# Reshaping a minibinder for mannose-1-phosphate guanylyltransferase

The target was mannose-1-phosphate guanylyltransferase from Bacteroidota, possibly a single domain of it.

Target sequence: MQSRIMYIEHKTDQNDRGEAWIGMVEFSKSGQTVYFNGHAYKKLKSGGTVGNFYDIESEDEFWISGVKKNRQDRHWAGSGKIKIEKAIIEEYLNIVDFSELDEQHYELGEPDRTDKRKFLEIENEKIE

Starting binder: NELLDKYKKKITELQKKFEESGASLDALIEWQDYVKSFVGELLSMPDDSVLNMDLEDREDMGEHMYFDFNAMVQREIRANQ

Predicted starting complex, target first:
Amino acid sequence: MQSRIMYIEHKTDQNDRGEAWIGMVEFSKSGQTVYFNGHAYKKLKSGGTVGNFYDIESEDEFWISGVKKNRQDRHWAGSGKIKIEKAIIEEYLNIVDFSELDEQHYELGEPDRTDKRKFLEIENEKIE
Amino acid sequence: NELLDKYKKKITELQKKFEESGASLDALIEWQDYVKSFVGELLSMPDDSVLNMDLEDREDMGEHMYFDFNAMVQREIRANQ
């Protein structure tokens, strides 16, 4: 199982000011499920959706992608600071080659731990 | 980045035109054509352009822009029903 620092944005109908994170995510064995912040997300098929992933419990849609070196992670009409856990800041800065986080774009947050066992049960109950 | 800011400003301007037109087809086409043109240019740029984005980043940005565009179109159409 691989982990990766990624960008996670909740897609809402509030002018796309949904909560966004830079976070260390974990992947299922198949790579089709992403675990972060107490939640599990599965990739959406193309067409007619606002995000590329959905939370398997709430069915809310999310945008989940790799982090960009030029700080252009937010969508073009979105706003608000991006949350990041203190423990991953040094690794994130090395990826994007910045010397420090600025307070205009980032704020500290503490993601919930994700209990993958909970979500394995949900996935096994699904017919597919 | 000044180039990305210029494109984002124009795309936002066209979004406002679409909204102010009551979701007119003409404004939609103009907005969509510009988004497609920018994504095409974005993907054709070299990795060492002024954007400082490799191909993976450019592909991701383009995809995200298409998703956002479609969501905003659907939202505005619903608001005008």

All structures and binding effects described here were computed, not measured.

## The binder's helices and loops

The mutant N1S+D57M+N80Q was predicted to impair binding. It changed the binder's first residue and two in helix 3, including an acid that became hydrophobic. Neither it nor the starting parent had a reliable pose, so no contact could explain the difference.

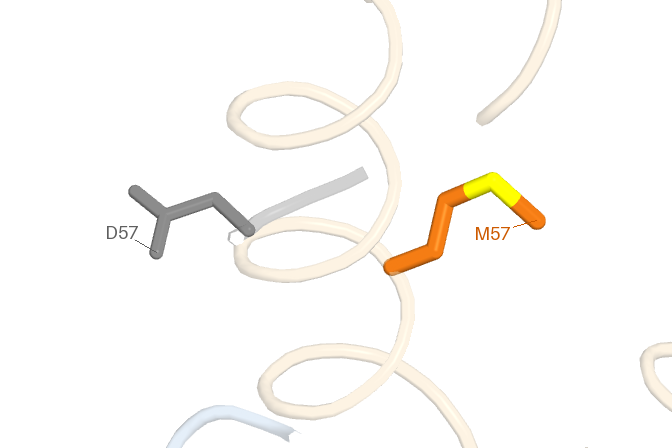
D57M, with the old binder laid onto the new pose and no target residue close enough to draw; close-ups show old side chains in gray, new ones in orange and target residues in blue. Throughout, dashed lines are the polar contacts of just the one model drawn; the discussion ignores those that don't recur across predictions.

Predicted binding was weaker for K8N+I11M+H64L. Binder helix 1 lost a positive charge and a branched side chain, helix 3 traded histidine for leucine, and the placement remained uncertain.

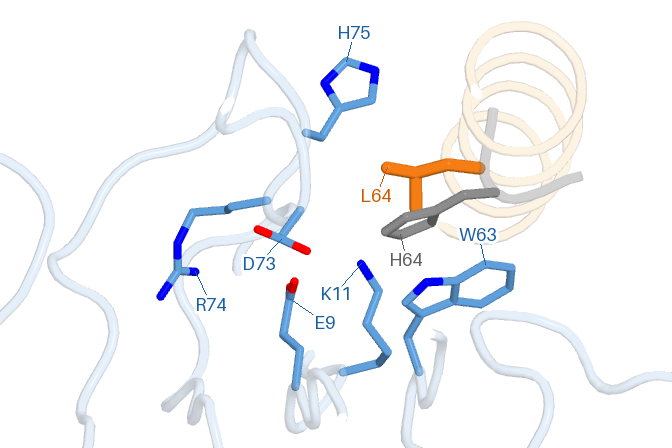
H64L with target Glu9, Lys11, Trp63 and His75.

L51R+M61L+F67L was disfavored by the calculation. It put a charge in a binder loop and two leucines in helix 3, without producing a dependable pose.

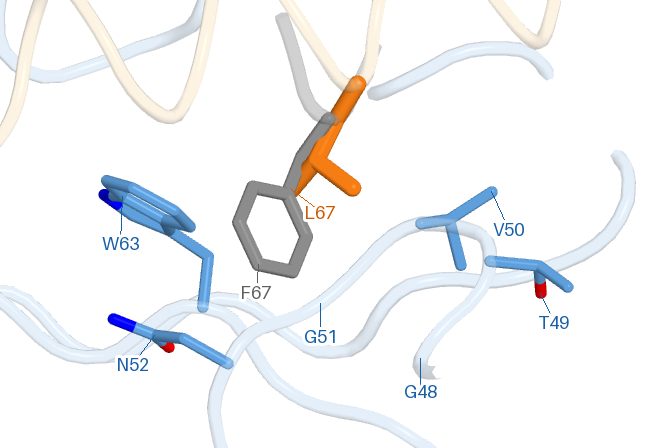
F67L with target Thr49, Val50 and Trp63.

With K8M+D60A+H64K, the modelled interface deteriorated. The mutations removed a charge each from binder helices 1 and 3 and added a lysine to helix 3. The binding geometry was still unresolved.

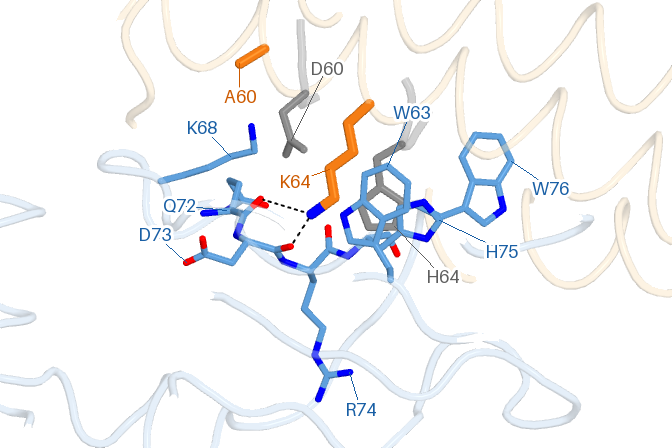
H64K and D60A with target Trp63, Lys68, Asp73 and His75.

## Helices 2 and 3

W31R was predicted to impair binding. Replacing a large aromatic residue in binder helix 2 with a charged one might have disturbed the fold, but there were no trustworthy contacts to interpret.

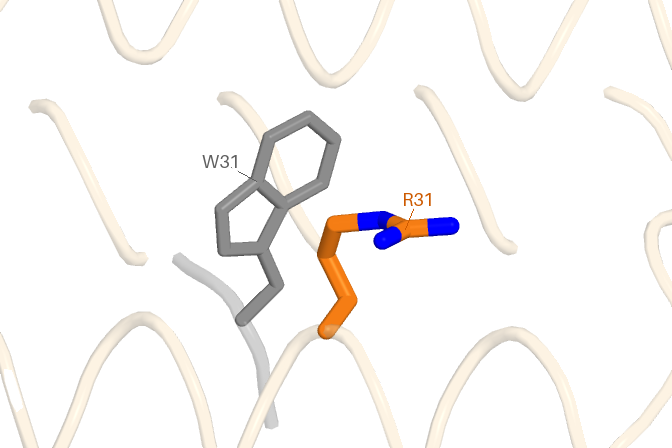
W31R, with the old binder laid onto the new pose and no target residue close enough to draw.

The calculation disfavored K8I+M61D+E63V. Binder helix 1 became more hydrophobic and a negative charge moved along helix 3, again with no convincing placement on the target.

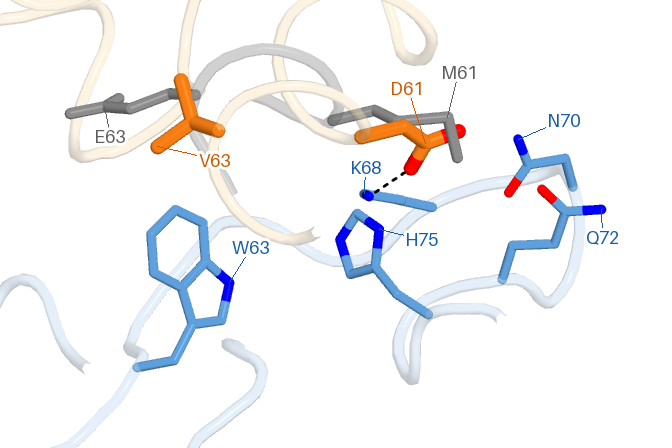
M61D and E63V with target Trp63, Lys68 and Gln72.

Predicted binding was much stronger for D57E+F67S+A71L, which became the parent. Helix 3, carrying all three mutations, now had a defined position. Binder Glu57 packed against target Lys68 and reached target Lys69 through a salt bridge and a backbone hydrogen bond. Binder Ser67 rested on target Val50 and hydrogen-bonded to its backbone, while binder Leu71 lay against target Val50 and Asp13.

Removing the bulky phenylalanine may have let the helix approach, with leucine supplying hydrophobic contact one turn along. The three mutations arrived together, however, so none could take sole credit.

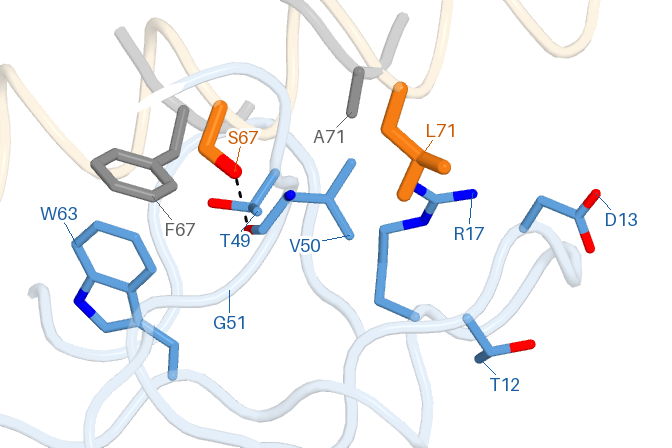
F67S and A71L with target Asp13, Thr49, Val50 and Trp63.

## Helices 1 and 3 at the target's loops

I11Q+Q15L+M72E was predicted to improve binding and became the next parent. In binder helix 1, Gln11 packed on target Trp76 as isoleucine had, while Leu15 replaced a hydrogen bond to that tryptophan with nonpolar contact. In helix 3, Met72 had simply leaned on target Arg17. Glu72 formed a salt bridge with it, and also packed against and hydrogen-bonded to target His75.

Both a leucine beside an aromatic ring and an acid beside an arginine were plausible sources of the gain. Nearby, binder Met61 picked up target Lys68 and Gln72, and binder Ser67 met target Trp63. Binder Asp60 lost its hydrogen bond to Trp63, and binder His64 and Met65 left target His75.

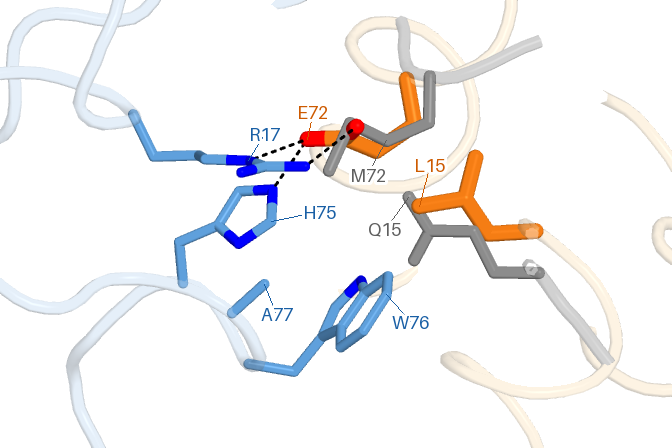
M72E and Q15L with target Arg17, His75 and Trp76.

The modelled interface deteriorated sharply with N1Q+K6A+L71A, and no reliable pose remained. Binder Asn1 and Lys6 had made no consistent target contact, whereas Leu71 had packed on target Lys11 and Val50. Shortening that leucine was the likeliest cause, though it was not isolated here.

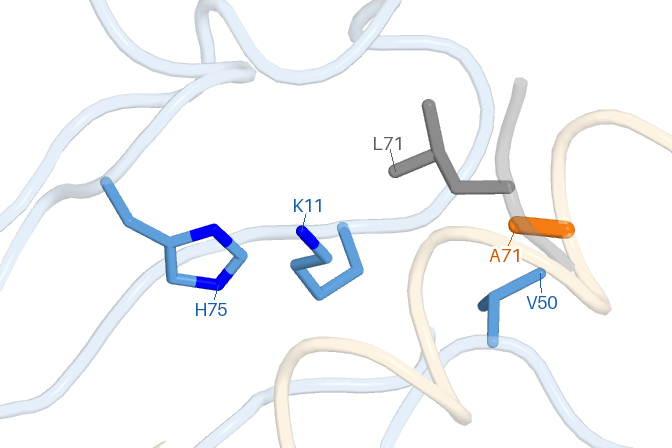
L71A with target Lys11, Val50 and His75.

## Along the face of helix 3

D60H+E63Q+N70T was strongly disfavored by the calculation and also left the placement uncertain. In the parent, binder Asp60 formed a salt bridge with target Lys68, Glu63 packed on target Trp63, and Asn70 hydrogen-bonded to the backbone of target Thr49. Removing two acids and shortening a polar side chain's reach may have weakened several attachments at once.

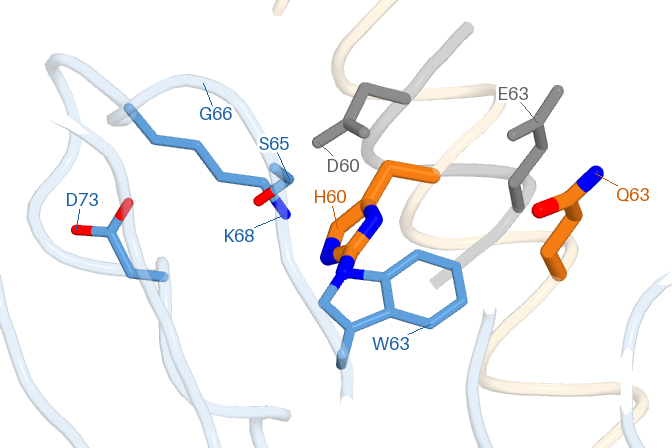
D60H and E63Q with target Trp63, Ser65 and Lys68.

Predicted binding was much weaker for L71V. Binder Val71 still touched target Lys11 and Val50, and the only contact lost was between binder Arg75 and target Arg17, so the contacts explained little. Valine is shorter than leucine and less comfortable in a helix. A need for leucine's reach would also fit the result with alanine.

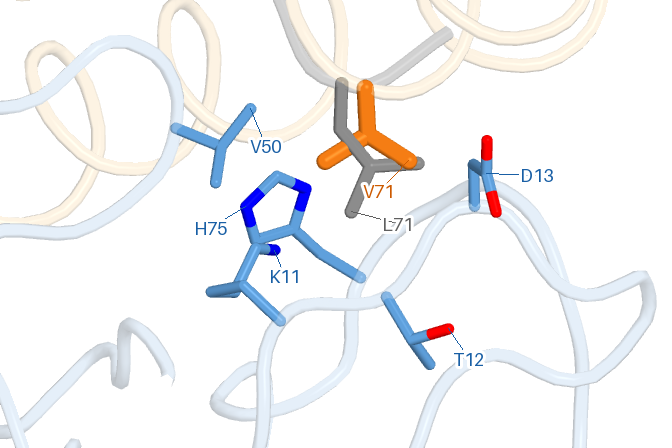
L71V with target Lys11, Thr12, Asp13 and Val50.

L4R+E57Q+E63D was predicted to impair binding severely, leaving no dependable pose. Binder Leu4, in helix 1, had packed on target Gln72, and binder Glu63 on target Trp63. Glu57 had no stable contact in this parent. Charging the leucine site or shortening Glu63 could have spoiled the packing, but the effects could not be separated.

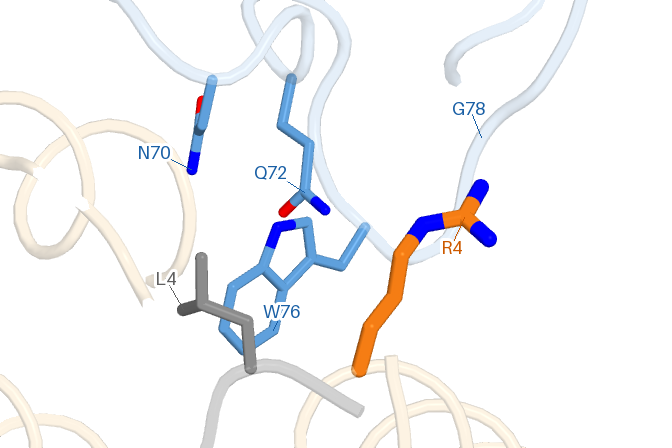
L4R with target Asn70, Gln72 and Trp76.

## Around target Trp76 and Asn70

The calculation strongly disfavored L15A. Binder Leu15 had packed on target Trp76, which alanine only grazed. Binder Glu72 gained contact with that ring and Leu71 with target Asp13, but Leu71 left target Lys11 and binder Asn70 lost its hydrogen bond to the target Thr49 backbone. This single mutation suggested that hydrophobic bulk in helix 1 helped seat helix 3 as well.

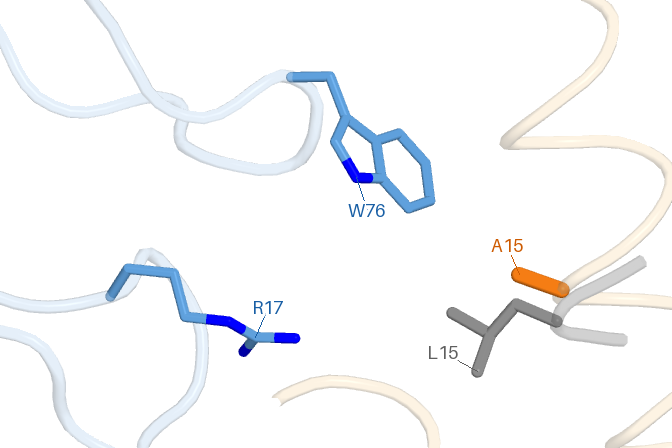
L15A with target Arg17 and Trp76.

With Y7F+L51V+D68N, the modelled interface deteriorated greatly. Binder Phe7 packed more fully on target Trp76 than tyrosine had, and the backbone of binder Val51 hydrogen-bonded to target Asn70, which leucine had only brushed. Binder Asn68, however, reduced Asp68's salt bridge with target Lys11 to a hydrogen bond and lost Trp76 while keeping target His75.

The salt bridge from binder Asp60 to target Lys68 also disappeared, as did binder Arg75's contact with target Arg17. The lost ion pairs may have outweighed any relief from removing a negative charge near target Glu9.

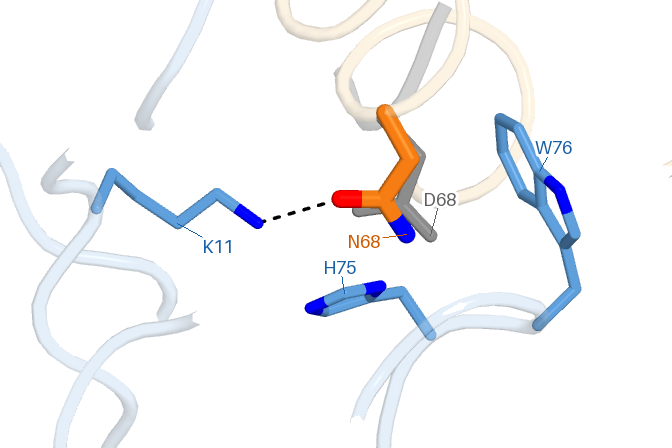
D68N with target Lys11, His75 and Trp76.

Predicted binding was far weaker for Q11E+E57R+D60Y, which had no reliable pose. It charged binder position 11, where glutamine had packed on target Trp76, reversed the charge at 57, and removed the Asp60 salt bridge to target Lys68. Making this end of helix 3 more positive probably suited the target's lysine-rich loop poorly.

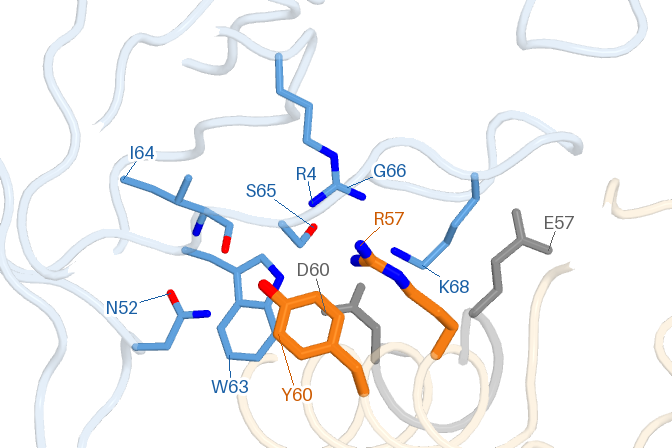
D60Y and E57R, with the mutant laid onto the parent's pose, beside target Trp63, Ser65 and Lys68.

Q11Y+L51E+E63Q was strongly disfavored by the calculation. Binder Tyr11 and Gln63 kept their predecessors' packing on target Trp76 and Trp63, respectively, and binder Glu51 made fuller contact with target Asn70. Binder Leu71 gained target Asp13, and binder Arg75 hydrogen-bonded to the target Asn15 backbone.

Meanwhile, binder Leu15 came off Trp76, Met61 left target Gln72, and Glu72 lost its hydrogen bond to target His75. The bulky tyrosine may have displaced the neighboring leucine, though it was never tried alone.

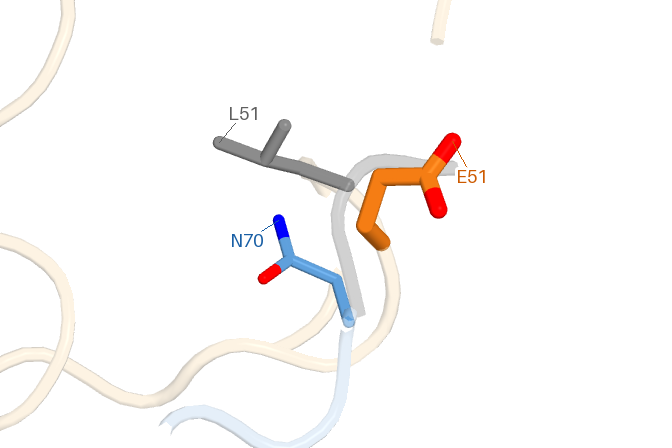
L51E with target Asn70.

## Beside target Val50 and Trp63

S67A was predicted to improve binding and was carried forward. Binder Ser67 had hydrogen-bonded to the target Val50 backbone and packed on target Trp63. Alanine gave up that bond but packed on both residues, and binder Asp60 regained its hydrogen bond to Trp63. Binder Asp68 lost contact with target Trp76, and binder Arg75 no longer packed on target Arg17.

A small, nonpolar, helix-favoring residue apparently suited this spot better than a hydroxyl did. The larger phenylalanine and leucine had appeared here only in designs without a clear pose.

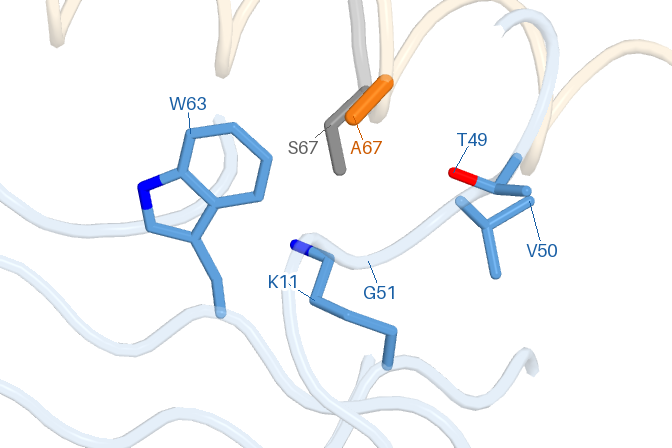
S67A with target Thr49, Val50 and Trp63.

## What this target wants

The best design combined D57E+F67S+A71L, I11Q+Q15L+M72E and then S67A. Its predicted binding was far stronger than the starting binder's, with a confidently modelled interface.

Final binder: NELLDKYKKKQTELLKKFEESGASLDALIEWQDYVKSFVGELLSMPDDSVLNMDLEEREDMGEHMYADFNLEVQREIRANQ

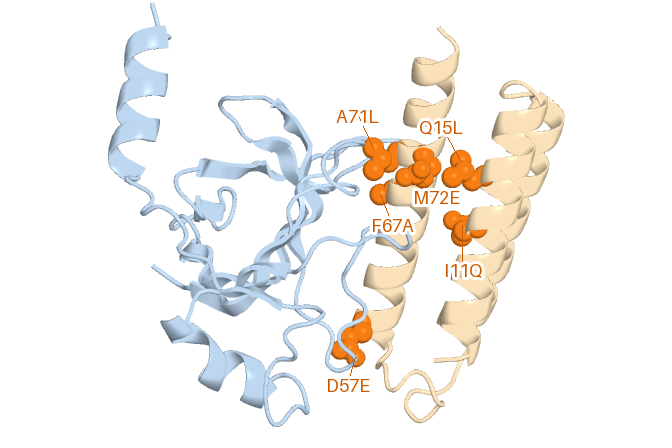
The final complex, with the target pale blue, the binder pale orange and side chains differing from the start as orange spheres.

The predictions favored an interface carried mainly by binder helix 3. Single mutations gave the clearest guidance: small, nonpolar Ala67 against target Val50 and Trp63, and full-length Leu71 against target Lys11, Thr12 and Val50. In helix 1, leucine was much preferred to alanine at 15, although its contact with target Trp76 was not a steady feature of the final model. There, binder Tyr7 and Gln11 covered the ring.

The calculations also favored acids facing the target's basic residues, though this evidence came from combined mutations. Binder Glu57 paired with target Lys69, Asp60 with target Lys68, Asp68 with target Lys11, and Glu72 with target Arg17. Binder Arg78 supplied the opposite pairing with target Asp13. Binder His64 and Asn70 added hydrogen bonds to the target backbone, and binder Glu63 packed on target Trp63.

The predictions argued against shortening binder Leu15 or Leu71 and, more tentatively, against bulk at 67 or removing the acids along helix 3.